Single-residue changes in a minibinder against a Rad52/22 repair protein

The target is a Rad52/22 double-strand break repair protein from Cytophagia, or possibly one domain of it, and the binder is a helical miniprotein of 67 residues. Every structure and binding outcome here comes from computation, with nothing measured at the bench.

Target sequence: MNSETNTNTLDILTQPIQPEEIEWRVQMQTKTGKIIVVPYITNRCVMERFDRQFGWANWQNEITEIQGGFLCKVIVTIPATDTTPAQTLFKMDGASRTDIEPVKGGISDAMKRCAVQFGLGRSLYNYPRVMIDTPDKFIPDWASQQLDVLVKKINDGSYRGGDMVVLKASYAKS

Starting design: GKTLAEVMPELLRQADAGNFVAEPEKYLAQLDDEDVKLLAIAGVANRLDLTGQYDRAEATDRYLQSQ

Here is the predicted structure of the unmutated complex.
Amino acid sequence: MNSETNTNTLDILTQPIQPEEIEWRVQMQTKTGKIIVVPYITNRCVMERFDRQFGWANWQNEITEIQGGFLCKVIVTIPATDTTPAQTLFKMDGASRTDIEPVKGGISDAMKRCAVQFGLGRSLYNYPRVMIDTPDKFIPDWASQQLDVLVKKINDGSYRGGDMVVLKASYAKS
Amino acid sequence: GKTLAEVMPELLRQADAGNFVAEPEKYLAQLDDEDVKLLAIAGVANRLDLTGQYDRAEATDRYLQSQ
């Protein structure tokens, strides 16, 4: 037996979120010529992480429409270990209808909140607050590249900035 | 004026208690820089969302958008 006998005990859901699993969105355009951006995990991230953690056949969700929105129940089977039997458990969370695509958005939000209860994506809430120095109402390509680098630095422990960061185009021309 | 790092622990405690959304200007008064104030508000909204207080998170985001 090699040194990897415990690899199936890793918690896939709590492993660092990779840049391709994040959708950065503009939260607002400031009066000072900047935009504030926030990270969200993608629905694909939730599906792929749950498939890897539990196996595609070992998790499911149930969506119930409730007054004002949707309730999502995520049911998972935790695989047996040498010392524990397989267990079935669930977590539930809800969300309001969104303004755009109210059913699709509400269901997506409810499911993502359930995923957070399982530990997926909690690290995004500890990211520094990000402003981008641009007059655009969208995230420019140069800033997207810097956001990818920021996430990689956070994940490998080399990020040394504070609670906030302002992204600027490369200095060479400032 | 105080830095974001200096004020955020208290802001987050007050957000959890529901007090920030009721009187946001009171808690932001220690900050001088307008961009830093905006980031503090965004951070509070993020905390409220994480803790399942999404009605307060939405109200905090509306306050942010009004700034």

The starting design sits on the target mainly through helix 3. At one end, binder D35 hydrogen bonds to target T32 and forms a salt bridge with K34, while binder L38 and L39 cover a strand surface made of target T30, I36, R129, M131 and M164. Farther along, binder N46, D49 and L50 gather around target Y125, and D49 also pairs with target R113.

The flanking helices add to this footprint. From helix 1, L4 rests on target D163 and M164. From helix 4, Y54 lies against target R113, and D61, L64 and Q65 meet the target around Q27 and M28. Each round makes a change to the parent, meaning the best design up to that point.

1. D61->Y replaces a helix 4 aspartate that hydrogen bonds to target Q27. Set against the parent, the prediction comes out far worse. The variant cannot be placed on the target with confidence, so there are no new contacts to read. A large aromatic ring may fit poorly where a short acid sat, but that is a guess. D61 stays.

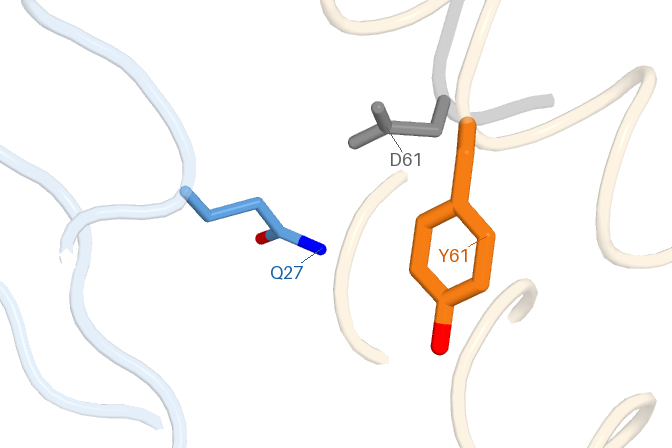
D61->Y beside target Q27, with the old side chain in gray, the new one in orange and target residues in blue. Dashes in these pictures mark polar contacts in a single prediction; the text follows the consensus of the predictions, so the two can differ.

2. A42->G removes a methyl group in helix 3 that only grazes target Q27 and R129. The variant's engagement with the target is predicted to strengthen. Glycine itself makes just as little contact, but binder L4 now reaches target R129, and the backbone of binder L39 hydrogen bonds to the same arginine. In exchange, binder L38 leaves target M131, and binder D49 and D61 lose their hydrogen bonds to target Y125 and Q27, respectively. The missing methyl probably lets the helix settle more comfortably against the strands. The D61 bond also looks dispensable, so its loss alone is unlikely to explain round 1. A42->G is carried forward.

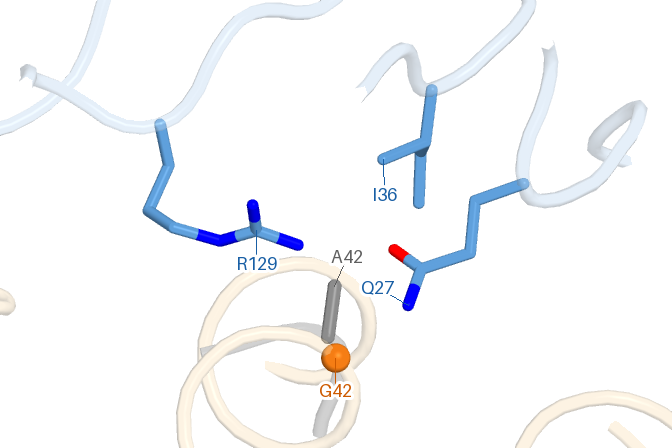
A42->G with target Q27, I36 and R129.

3. G42->N puts an amide on that glycine, which has only faint contact with target Q27 and R129. Predicted binding under this change is severely impaired. The asparagine does hydrogen bond to both residues, and binder D49 regains its bond to target Y125. However, binder L4 and L39 lose their new links to target R129, and the backbone of binder A5 loses a hydrogen bond to target D163. The side chain seems to act as a wedge, making bonds of its own while disturbing the wider fit. Glycine stays.

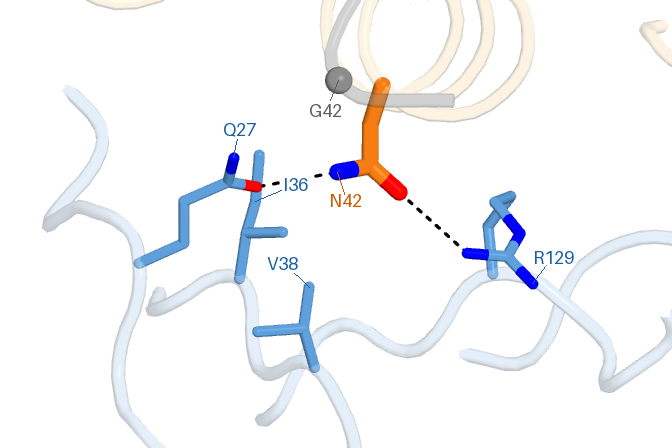
G42->N among target Q27, I36, V38 and R129.

4. L50->P swaps out a helix 3 leucine that lies against target Y125. As modeled, it appears to impair binding. Proline still touches Y125, but distant contacts shift: binder L4 trades target R129 for M164, binder L38 picks up target I36, and binder A5 and L39 lose their backbone hydrogen bonds to the target. Proline lacks the amide hydrogen that a helix uses for its internal bonds, so a distortion of helix 3 is a plausible cause. The parent keeps L50.

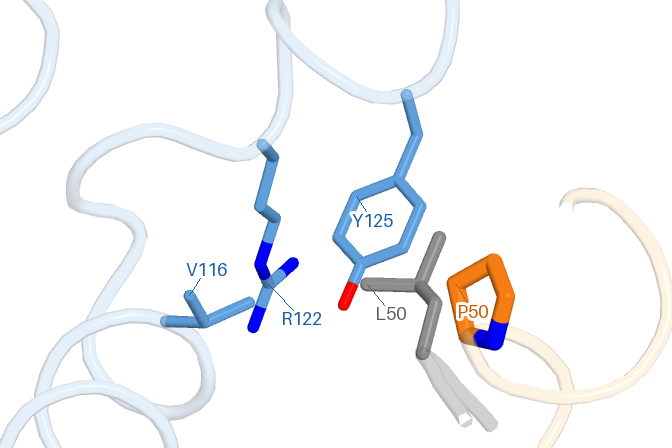
L50->P with target V116, R122 and Y125.

5. N46->H changes a helix 3 residue that, in the current parent, only skims target V38, Y125 and R129. This variant is predicted to be a stronger binder than the parent. The histidine lies against target V38, P39 and Y40 and hydrogen bonds to the backbone of P39. Its ring offers a flat face for packing along with polar nitrogens, which likely suits a patch where nonpolar side chains surround exposed backbone. H46 joins G42 in the parent.

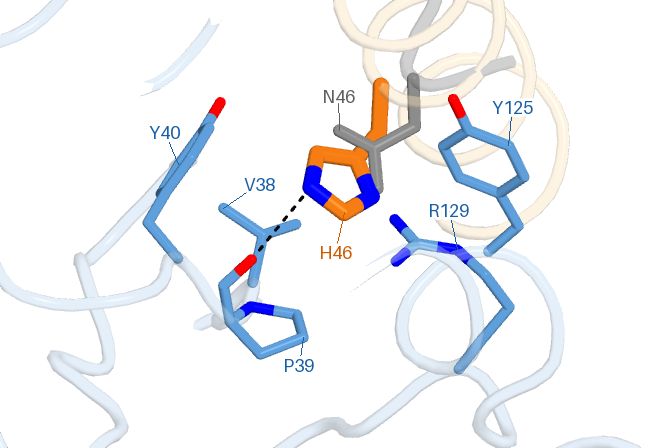
N46->H with target V38, P39, Y40, Y125 and R129.

6. L39->K alters the helix 3 leucine that nestles among target I36, R129, M131 and M164 and bonds to R129 through its backbone. It leaves the binder's predicted hold on the target far looser, and no reliable bound arrangement emerges. The likely trouble is a positive charge in a largely hydrophobic site, where it would have to shed water and sit beside an arginine. Leucine stays.

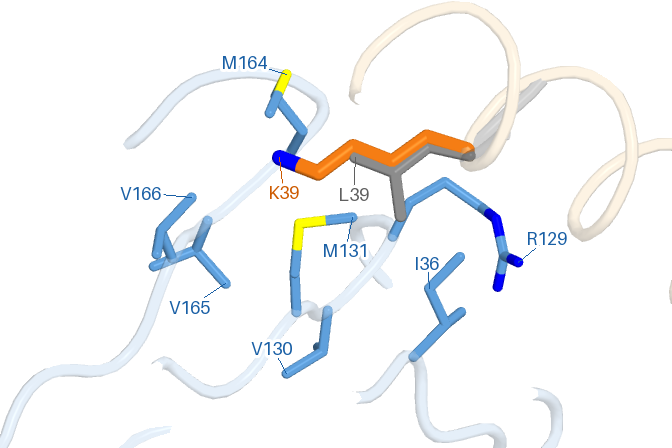
L39->K laid onto the parent's pose, with target I36, R129, V130, M131, M164, V165 and V166.

7. A5->R lengthens a helix 1 residue that touches target D163 and hydrogen bonds to it through the backbone. Variant and parent come out about equivalent in the prediction. Arginine keeps both contacts and forms no salt bridge with the aspartate. Placing opposite charges near each other does not ensure that they pair, particularly with such a flexible side chain. The parent keeps A5.

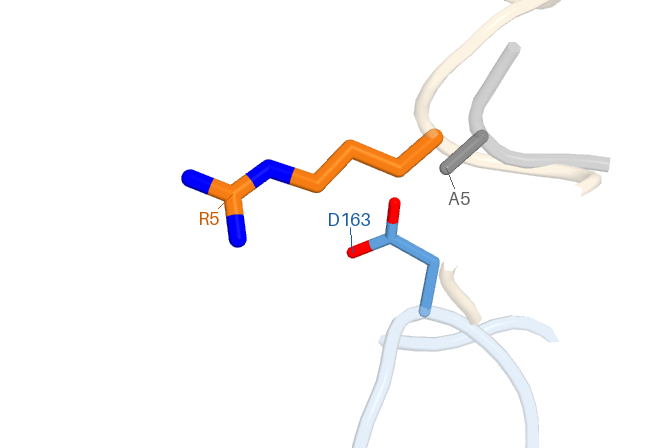
A5->R next to target D163.

8. R47->Y replaces a helix 3 arginine that has no consistent contact with the target. The variant's modeled engagement with the target intensifies greatly. The new ring packs against target Y125, and its neighbors gain as well: binder H46 and L50 both reach target L124, and binder D49 hydrogen bonds to target Y40. Tyrosine probably completes a cluster of aromatic and aliphatic side chains, seating this whole end of the helix more snugly. The parent now carries G42, H46 and Y47.

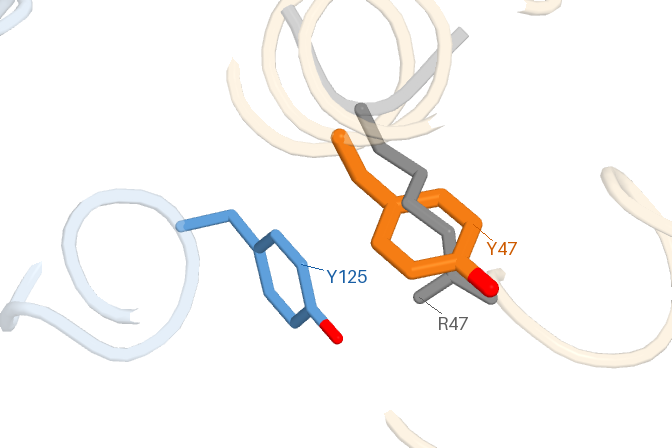
R47->Y beside target Y125.

9. Q67->M changes the binder's C-terminal residue, which lightly brushes target M28 and K31. Predicted binding is preserved at about the parent's level. Methionine makes a backbone hydrogen bond to target K31, a contact that needs no particular side chain, and its hydrophobic portion finds no steady partner. The change is not kept.

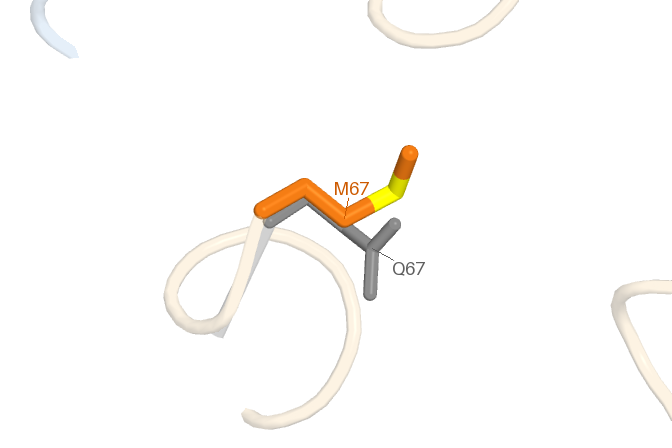
Q67->M, with no target residue near enough to be drawn.

10. L39->V shortens the leucine that sits among target I36, R129, M131 and M164. In the model, this appears to leave binding largely unaffected. Valine touches the same residues, though the backbone hydrogen bond to R129 drops out. Taken with round 6, this suggests that the site cares more about nonpolar character than exact shape, and that the backbone bond is not essential. L39 remains in the parent.

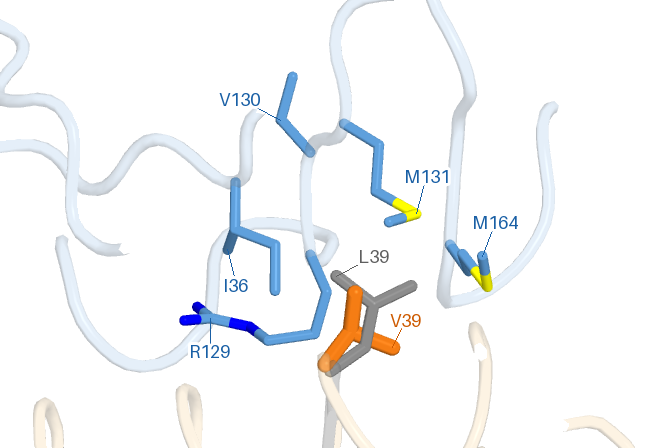
L39->V among target I36, R129, V130, M131 and M164.

11. Q67->W puts a large aromatic in place of the terminal glutamine, with its glancing contact to target M28 and K31. The variant is expected to bind about as well as the parent. Like methionine, tryptophan makes only a backbone hydrogen bond to K31. The chain end is probably too mobile to hold a hydrophobic group against the target. Q67 stays.

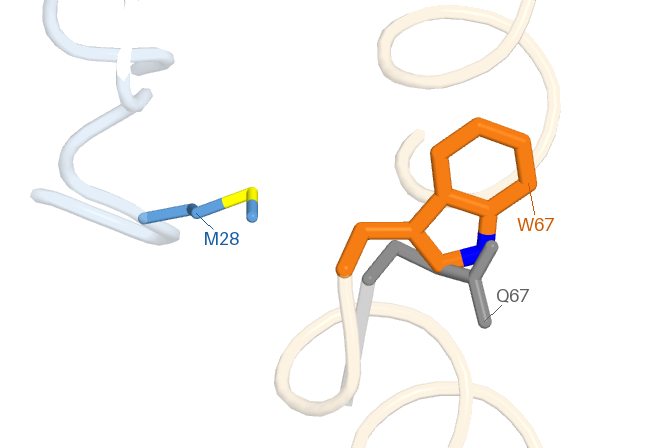
Q67->W near target M28.

12. Q65->K replaces a helix 4 glutamine that hydrogen bonds to the backbone of target Q27. It leaves the computed hold on the target about as it was. Lysine loses the bond and hardly reaches Q27. A hydrogen bond at the edge of an interface often adds little because water can substitute for it, which may be the case here. The parent is unchanged.

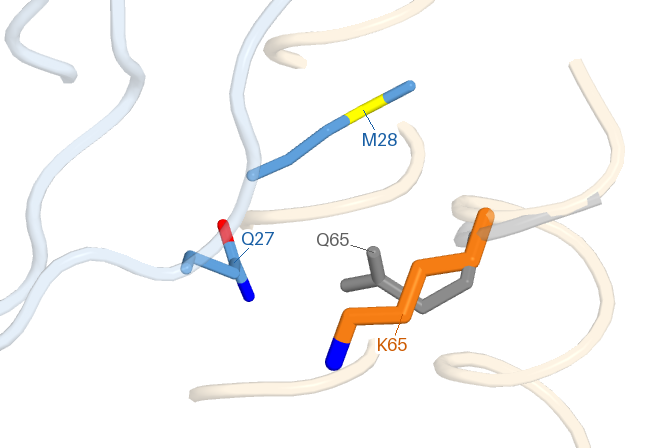
Q65->K with target Q27 and M28.

13. H46->E exchanges the histidine that contacts target V38, P39, Y40, L124 and Y125 and bonds to the P39 backbone. Compared with the parent, the predicted result is worse. Glutamate hydrogen bonds to target Q27 and Y40 but retains packing only on V38. Binder D49 also loses its bond to target Y40, and binder L50 comes off target Y40 and L124. It seems that new polar bonds cannot replace a ring that fills this patch. H46 stays.

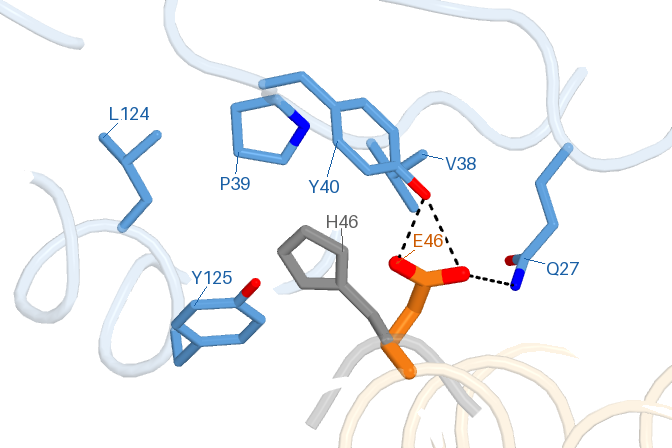
H46->E with target Q27, V38, P39, Y40, L124 and Y125.

14. L50->V trims a leucine that now rests on target Y40, L124 and Y125. The variant's engagement with the target is predicted to fade. Valine still touches both tyrosines but misses L124, and binder H46 loses that contact too. Leucine's extra reach probably matters here, and valine's lower preference for helices may contribute. The same swap is tolerated at binder position 39, so how conservative a change is depends on the site. L50 is retained.

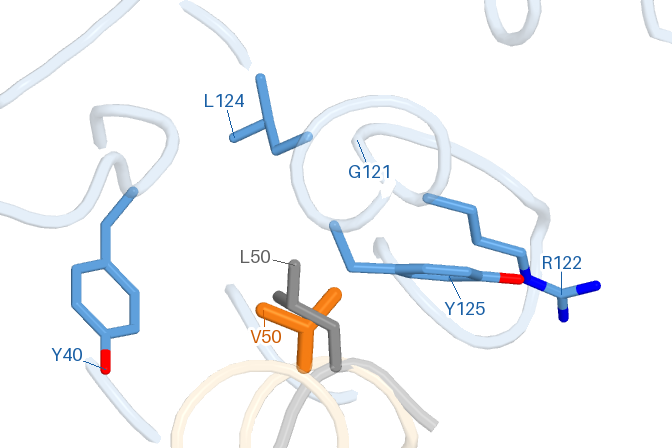
L50->V with target Y40, G121, R122, L124 and Y125.

15. G42->Y adds a bulky ring where the parent's backbone now hydrogen bonds to target Q27. Modeled binding under this change is badly impaired. No trustworthy placement on the target results, so the explanation has to come from the series at this position. Glycine beats alanine, and both asparagine and tyrosine fall far behind glycine, which suggests that the helix passes too close to the target to accommodate a side chain well. G42 stays.

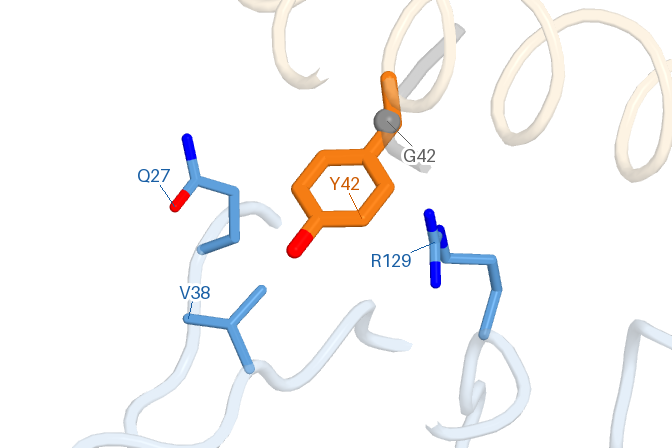
G42->Y with target Q27, V38 and R129.

16. Y47->Q substitutes a flexible amide for the ring that leans on target Y125. When modeled, it appears to weaken binding. Glutamine scarcely contacts Y125, and binder H46 and L50 both lose target L124. Those contacts arrive with tyrosine in round 8 and leave with it here, supporting the idea that the ring helps seat its neighbors. The parent keeps Y47.

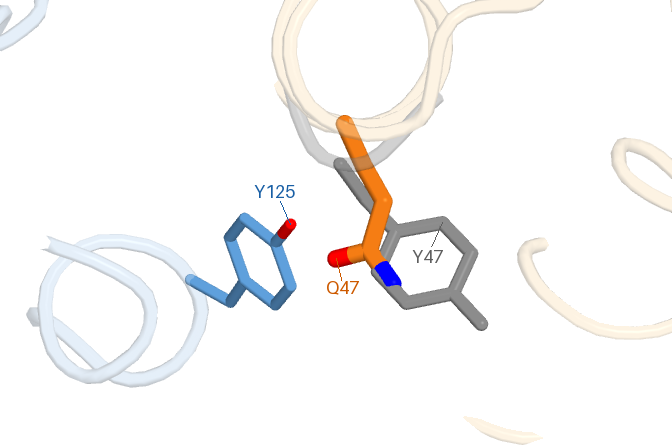
Y47->Q beside target Y125.

17. A5->Q places a neutral polar side chain on the helix 1 alanine that rests against target D163. This variant is predicted to be about as effective a binder as the parent. Glutamine keeps that contact and makes a backbone hydrogen bond to D163, just as arginine does. Side chain identity seems to matter little here, and A5 stays.

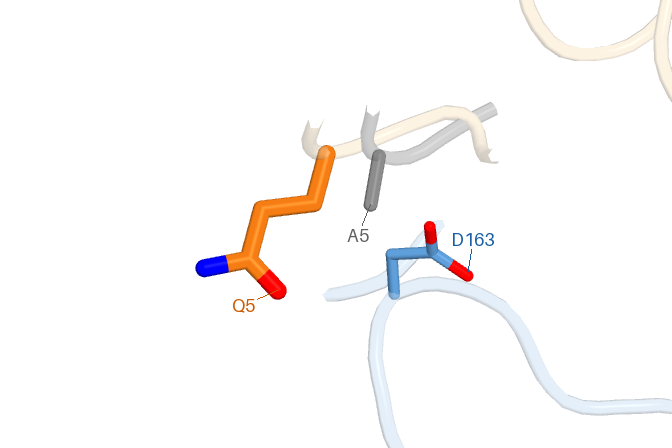
A5->Q next to target D163.

18. G43->D introduces an acid at a helix 3 glycine that only just meets target R129. It leaves the predicted grip on the target much looser than the parent's. Aspartate packs against R129 and forms a salt bridge with it, while binder D35 and L38 gain packing on target T32 and I36, respectively. However, binder G42 loses its backbone bond to target Q27, and binder H46 loses both its contact with target V38 and its bond to P39. Making room for the aspartate probably shifts the middle of the helix, at a cost the salt bridge cannot repay. G43 stays.

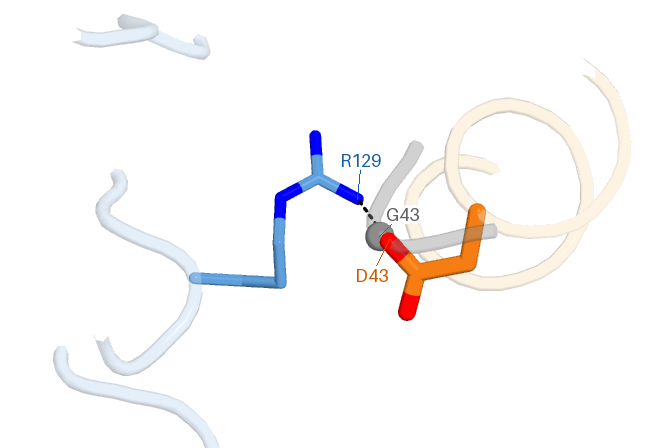
G43->D beside target R129.

The best design overall is the one made in round 8, A42->G + N46->H + R47->Y. Its interface is modeled with confidence, and it is predicted to bind far better than the starting design.

Final design: GKTLAEVMPELLRQADAGNFVAEPEKYLAQLDDEDVKLLAIGGVAHYLDLTGQYDRAEATDRYLQSQ

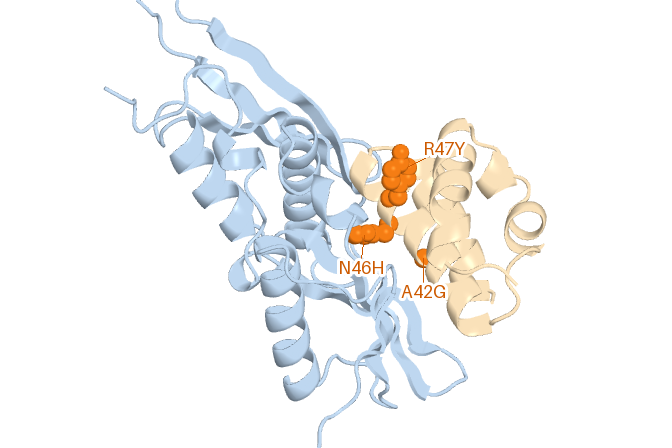
The whole final complex, with the target in pale blue, the binder in pale orange and the side chains that differ from the start as orange spheres.

For this target, the predictions favor a helix that lies close against the strands and is anchored by packing on either side of its middle. One anchor covers target V38, P39, Y40, L124 and Y125. It does best with histidine at binder position 46 to pack and bond to the backbone, an aromatic ring such as tyrosine at 47, and the reach of leucine at 50. The other anchor needs a nonpolar residue at binder position 39, leucine or valine, against target I36, R129, M131 and M164. Binder D35 and D49 form salt bridges with target K34 and R113 in both the starting and final designs, though no round tests their worth.

Between the anchors, the predictions favor glycine at binder positions 42 and 43, where added side chains fare poorly even when they make hydrogen bonds or a salt bridge. They also argue against lysine at binder position 39, glutamate at 46, glutamine at 47, proline or valine at 50, and tyrosine at 61. Binder positions 5, 65 and 67 accept the changes tried with little predicted effect. Throughout, a new contact appears to help only when the binder as a whole stays well seated.